The target was a single-stranded DNA-binding protein from an Actinomycetota bacterium.

Target sequence: MSRETLAKAATWAGKGEAMYVNNVILVGNLTSDPQLVENDNKVVNFRLAVNRWRKPPSESEGEEVKERTEFIDVECWGGQAENVNRSLQRGDRAIVAGQLKYERWNDAEGAPRSKVRIKAHAIGPSLEFQAIDR

Starting binder: SKEYEDFLELMREIGELAEELRDKFGLRSARSVIEGGKVEVNTNVKPGALSPEREKELEKEKKKTEKRVRKVYEEYLKKKKRRRQ

The two are predicted to dock like this:
Amino acid sequence: MSRETLAKAATWAGKGEAMYVNNVILVGNLTSDPQLVENDNKVVNFRLAVNRWRKPPSESEGEEVKERTEFIDVECWGGQAENVNRSLQRGDRAIVAGQLKYERWNDAEGAPRSKVRIKAHAIGPSLEFQAIDR
Amino acid sequence: SKEYEDFLELMREIGELAEELRDKFGLRSARSVIEGGKVEVNTNVKPGALSPEREKELEKEKKKTEKRVRKVYEEYLKKKKRRRQ
């Protein structure tokens, strides 16, 4: 590694811009069939039900764990969108890796609204509870 | 963005229309595909899974759903064209 390369690395670390990290991995079940639309590019959207399960502290053994379901919108583009539309349907469990997108707007009454969605770069079926037929 | 919000609304609306068809016939799935301006609704019903009479009824309702999806898509395209001007 040259002195110039080391100097650039040090400068970046000491005076560079803050690092941008935005990676999300979720596992859940599709709540609806994916719908495919080709506008400028192919896109599919679906909603993923993500269950949150917590066990209370050990001294609370035997207590019921409160289950919480979160609904997260997922979008996927291009060839993967076509593959998702052909391969996944409502009820299927999927693993989604992507980037969190947070949007805000005001509705027709002027009230503030916000929405979280995932722009997926990788989607696969989850084998947690079932095998894939060959 | 407002263009993206319009697109998300489109996706939700066509999904709801497909769900109506799915629920009416007790199907496992129903999906809309819009490619090259063409609208197609697929139910993935295997050949022979329905009586000929029910199969004919399903095809009729699929075409009706496709028309509704096309109308929703056309409204989206009008919004998209207007924003580009």

All structures and outcomes here were computed predictions, not laboratory measurements.

## Round 1

The binder mutations Tyr4→Thr and Gly15→Asn were predicted to improve binding and gave the new running best. The starting design could not be placed reliably, but now Thr4 rested against target Glu103, and Asn15 grazed target Ser32, Asp33 and Gln35. Neither of these helix 1 mutations was tested alone.

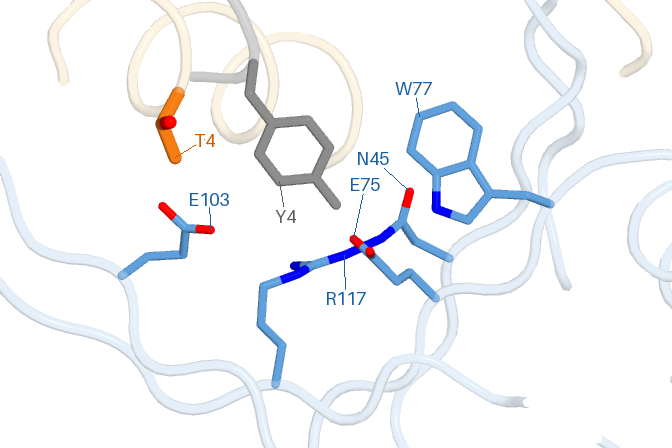
Tyr4→Thr, with the old side chain gray, the new one orange, and target residues including Glu103 blue. Here and below, any dashes link polar atoms that lie close in one sampled model; the description keeps to bonds found in a majority of the models.

## Round 2

With Phe7→Met, Arg31→His and Gly36→Lys, the modelled interaction got stronger, and all three were kept. In strand 1, Arg31 had hydrogen-bonded to target Gln89 and the backbone of Asn85, Arg86 and Leu88. His31 bonded to the target backbone at Pro34 and Asn85 and lay against Asp33 and Gln89. Met7 added contact with target Asn39, while Lys36 retained a backbone bond to target Glu38. The credit could not be divided.

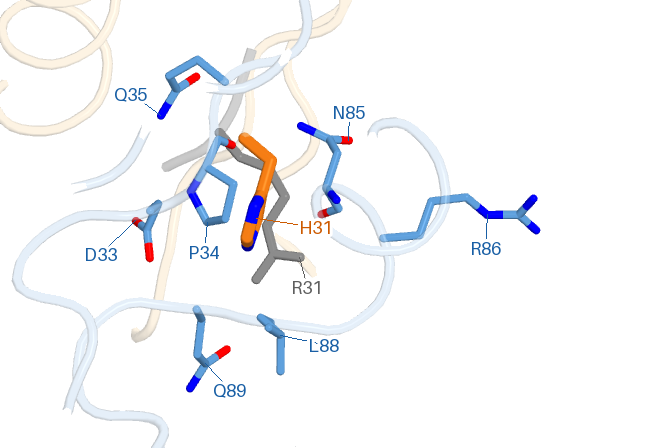
Arg31→His among target residues including Asp33, Pro34, Asn85 and Gln89.

## Round 3

Arg22→Thr was expected to hurt badly and was dropped. From helix 1, Arg22 had formed a salt bridge with target Asp33, despite lying near target Arg90. The variant had no dependable placement, probably because short, neutral threonine could not replace that bridge.

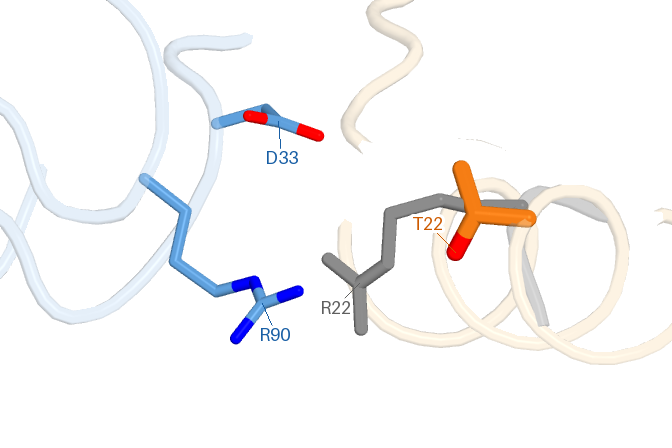
Arg22→Thr overlaid on the earlier pose, with target Asp33 and Arg90.

## Round 4

Ser1→Leu, Glu5→Gly and Arg22→Gln were predicted to be very damaging and were discarded. Ser1's backbone had bonded to target Glu103, and Glu5 had touched target Trp105. No clear binding mode remained, and losing the positive charge at binder position 22 was again a plausible cause.

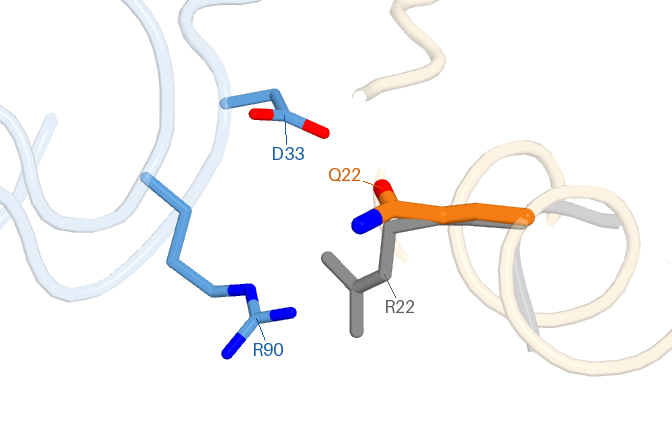
Arg22→Gln overlaid on the earlier pose, beside target Asp33 and Arg90.

## Round 5

Met11→Gln was expected to help and joined the running best. This helix 1 position stayed against target Val37 and Asn45 but lost Val44, while binder Met7 gained contact with target Val37. An amide may suit this partly polar patch, although its hydrogen bonds were only noted in a later design.

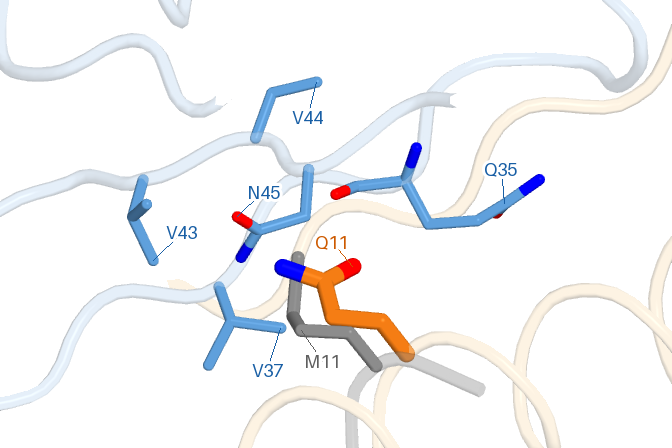
Met11→Gln with target Gln35, Val37, Val43, Val44 and Asn45.

## Round 6

Ser32→Ala and Val69→Ile were predicted to be tolerated, leaving the running best unchanged. Ala32 lost serine's side-chain contacts with target Gln35 but kept the backbone bonds, and binder Asn15 gained a hydrogen bond to Gln35, perhaps compensating. Position 69, in helix 2, made no lasting target contact either way.

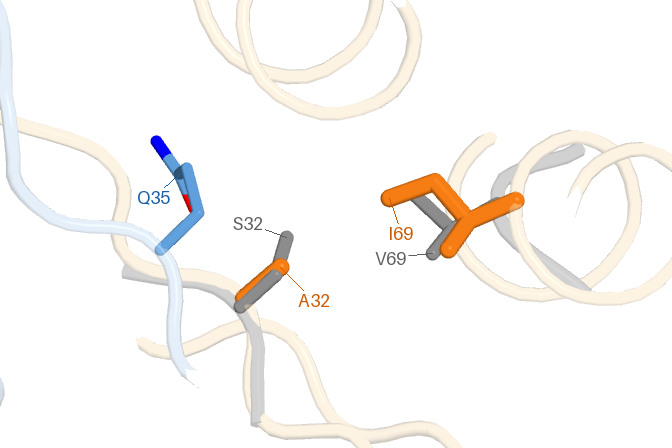
Ser32→Ala and Val69→Ile, with target Gln35.

## Round 7

The modelled interaction became much weaker with Ser29→Thr and Ala30→Gly, so neither was kept. Ser29 had hydrogen-bonded to target Gln89, and Ala30's backbone to target Asp33 and Gln35. Placement became uncertain, possibly because threonine's branching or glycine's flexibility disturbed strand 1.

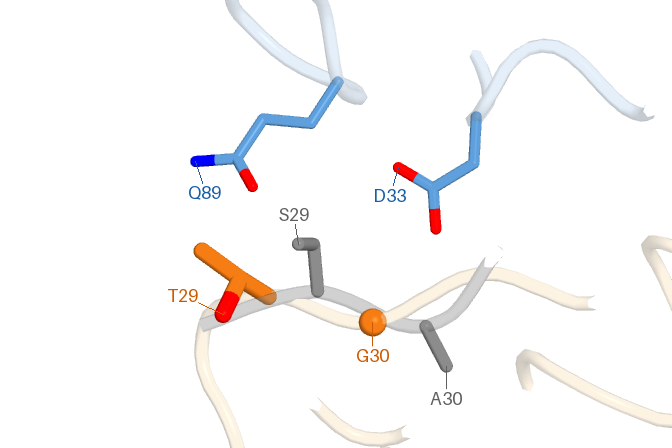
Ser29→Thr and Ala30→Gly, with target Asp33 and Gln89.

## Round 8

The Asn15→Asp variant was predicted to bind far worse and was rejected. Asn15 had lightly touched target Ser32, Asp33 and Gln35. A new negative charge likely repelled Asp33, which would explain why no convincing complex emerged.

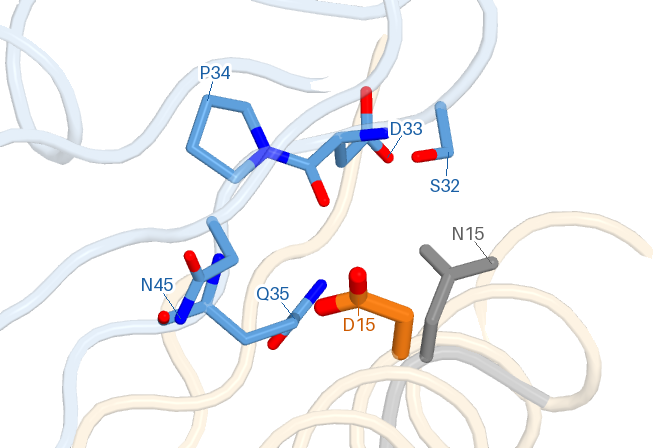
Asn15→Asp overlaid on the earlier pose, near target Ser32, Asp33 and Gln35.

## Round 9

Thr4→Arg, Asn15→Asp and Ser32→Ala were expected to hurt severely and were not retained. Thr4 had only brushed target Glu103, and Ala32 had been tolerated in round 6. Asp15, harmful on its own, was probably enough to unsettle the complex.

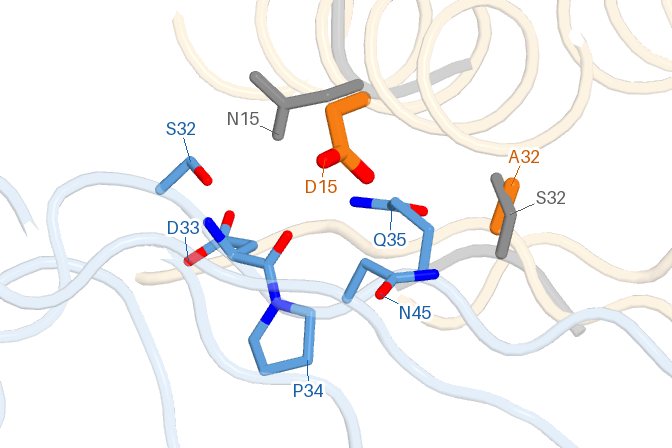
Ser32→Ala and Asn15→Asp overlaid on the earlier pose, near target Asp33 and Gln35.

## Round 10

Glu5→Asp, Arg22→Lys and His31→Pro greatly weakened the modelled interaction and were set aside. The binder's position became unreliable. Proline was a likely contributor, since it removes the ring that lay against target Asp33 and Gln89 and tends to distort strands, but it was not tested alone.

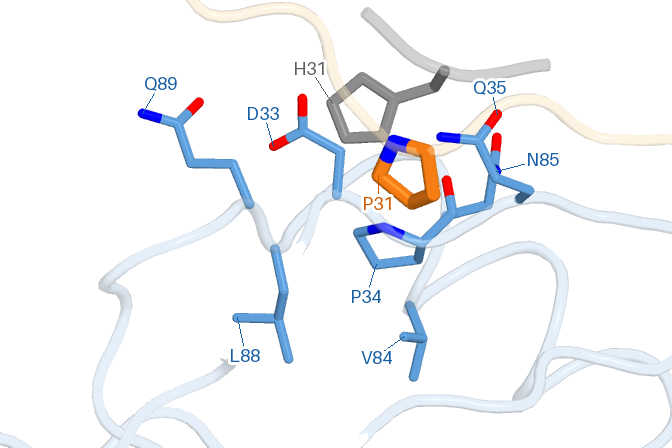
His31→Pro overlaid on the earlier pose, near target Asp33, Pro34, Asn85 and Gln89.

## Round 11

Glu5→Lys and Met7→Lys were predicted to be highly damaging, so the running best stood. Glu5 had touched target Trp105, and Met7 had covered target Val37 and Val43. Putting a charge against those valines may explain why the variant found no secure placement.

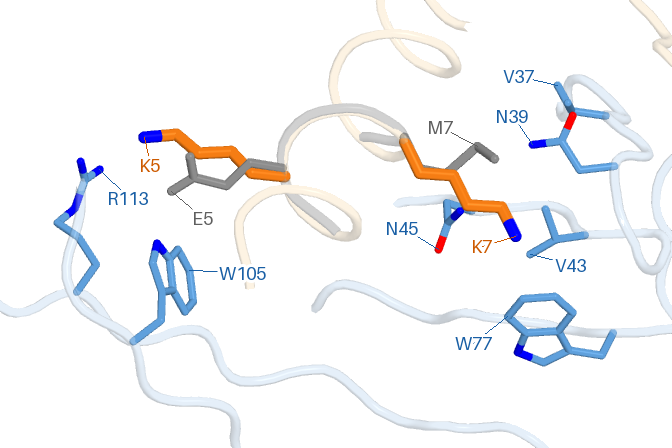
Met7→Lys and Glu5→Lys overlaid on the earlier pose, near target Val37, Val43 and Trp105.

## Round 12

Together, Arg22→Lys, Ser32→Ala, Glu55→Lys and Val72→Ile were predicted to be advantageous, and all entered the running best. Lys22 preserved the salt bridge to target Asp33, and Ala32 kept the backbone bonds to target Gln35, Leu36 and Asn85. Binder Asn15 gained a hydrogen bond to target Gln35, although binder Glu19 now sat near the like-charged target Asp33. Positions 55 and 72, in helix 2, had no persistent target contact. No single mutation clearly explained the gain.

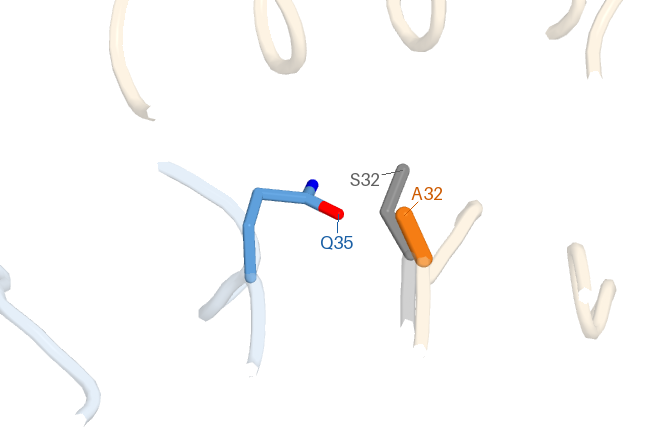
Ser32→Ala beside target Gln35.

## Round 13

Predicted binding fell sharply with Glu5→Tyr, Leu10→Phe and Asn15→His, which were dropped. The original residues had touched target Trp105, Val37 and Gln35, respectively. Three bulky rings may have crowded this face of helix 1, leaving no well-defined complex.

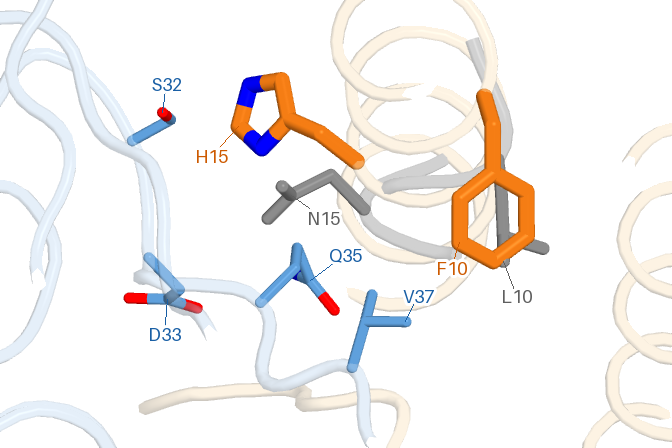
Asn15→His and Leu10→Phe, with target Ser32, Asp33, Gln35 and Val37.

## Round 14

Val33→Leu was expected to hurt considerably and was not kept. Val33 had skimmed target Leu36 and Asn85, whereas leucine settled against Leu36, so the contacts did not explain the loss. Valine's greater preference for strands may have mattered.

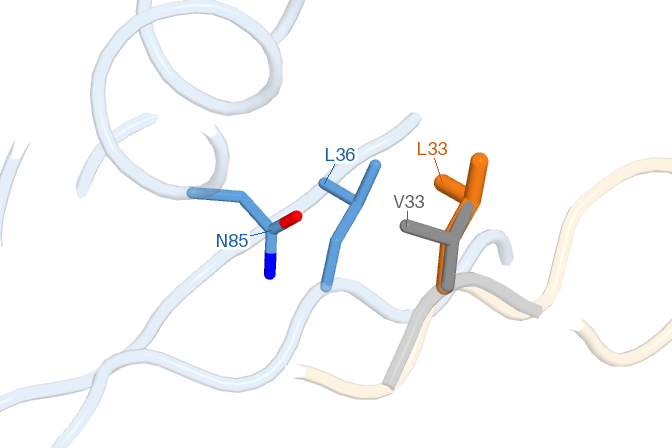
Val33→Leu with target Leu36 and Asn85.

## Round 15

A variant carrying Ser1→Ile, Met7→Val, Gln11→Trp and His31→Ser was predicted to bind much worse and was discarded. By now Gln11 hydrogen-bonded to target Asn45 and the backbone of Gln35 and Val43. Tryptophan probably could not reproduce this, and shrinking binder residues 7 and 31 may also have contributed to the uncertain placement.

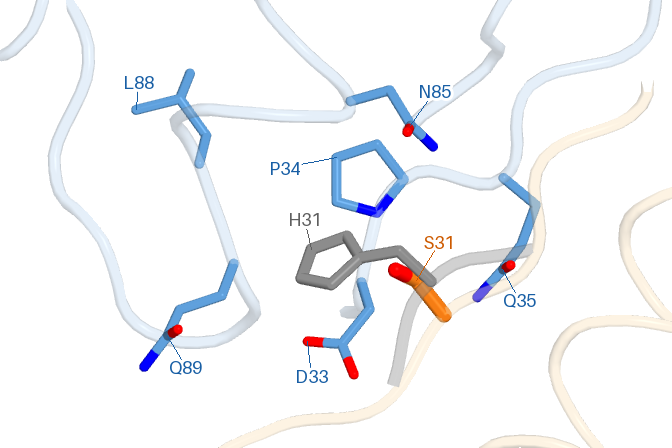
His31→Ser overlaid on the earlier pose, near target Asp33, Pro34, Asn85 and Gln89.

## Round 16

Ala32→Pro made the modelled interaction far weaker and was rejected. Ala32 had paired backbone to backbone with target Leu36 and bonded to target Gln35 and Asn85. Unlike serine and alanine, proline lacks a backbone NH, which likely broke this network and left the binder without a settled position.

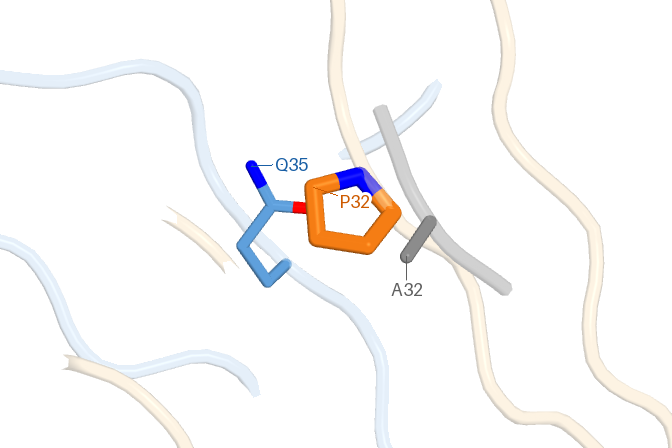
Ala32→Pro overlaid on the earlier pose, with target Gln35.

## Round 17

Glu5→Asp, Ala18→Val and Tyr73→Gly were predicted to be severely damaging and were left out. Glu5 had leaned on target Trp105, while Ala18 only grazed target Gln35, and Tyr73 target Val37 and Glu38. No trustworthy complex resulted, perhaps partly because glycine destabilized helix 2.

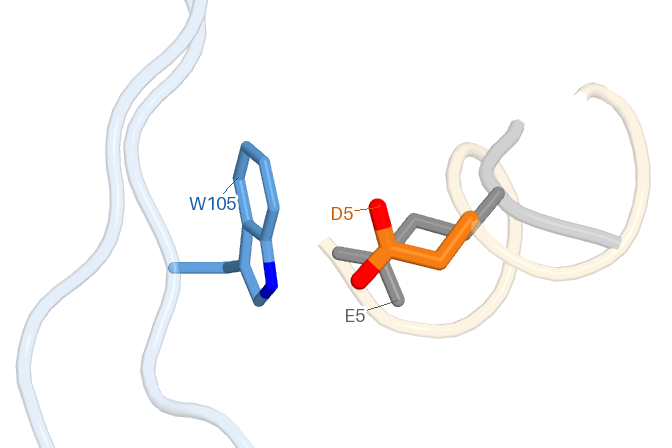
Glu5→Asp overlaid on the earlier pose, with target Trp105.

## Round 18

Lys80→His was expected to hurt greatly and was not adopted. From helix 2, Lys80 had hydrogen-bonded to target Asn39 and formed a salt bridge with target Asp40. Histidine held no stable contact, presumably being too short and mostly uncharged.

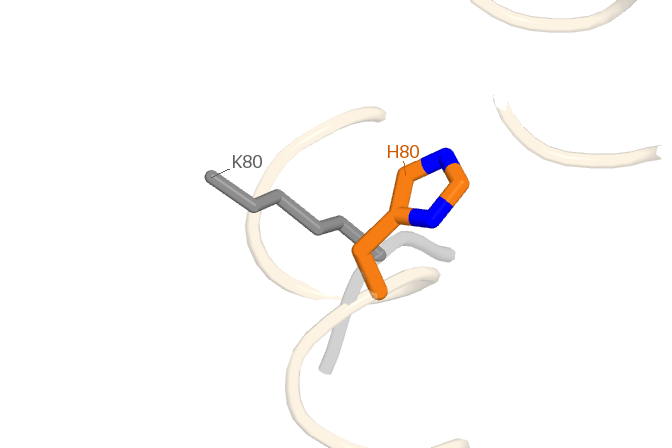
Lys80→His, with the old binder overlaid on the new pose and no target residue close enough to draw.

## What the target wants

The best design overall came from round 12 and was predicted to bind far better than the start, with a confidently modelled interface. It carried Tyr4→Thr, Phe7→Met, Met11→Gln, Gly15→Asn, Arg22→Lys, Arg31→His, Ser32→Ala, Gly36→Lys, Glu55→Lys and Val72→Ile.

Final binder: SKETEDMLELQREINELAEELKDKFGLRSAHAVIEKGKVEVNTNVKPGALSPERKKELEKEKKKTEKRVRKIYEEYLKKKKRRRQ

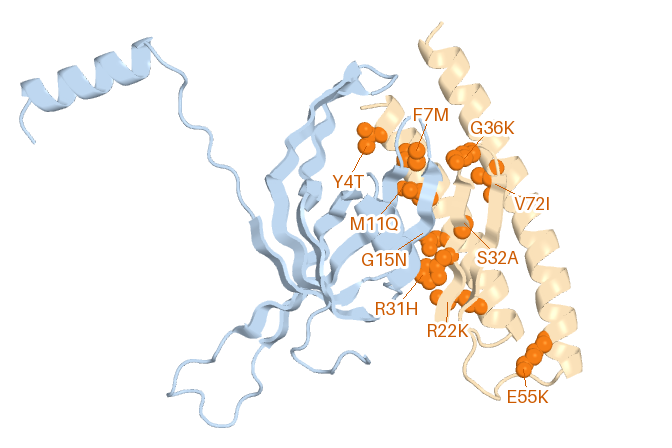
The final complex, with the target pale blue, the binder pale orange and side chains changed from the start as orange spheres.

The predictions favored a binder strand running along target residues 33–38, with binder Ala32 and Ile34 pairing to the backbone at target Leu36 and Glu38. That strand did best with histidine at 31, a small residue at 32 and valine at 33.

On binder helix 1, they favored hydrophobic Met7 and Leu10 over target Val37, and neutral amides at 11 and 15 near target Asn45 and Gln35. Long, positive side chains at binder positions 22 and 80 matched target Asp33 and Asp40.

The predictions disfavored removing those charges, or giving the binder aspartate at 15, proline at 32 or leucine at 33. Lysine at 7 and bulky rings at 10, 11 and 15 also looked risky, though these were tried only alongside other mutations.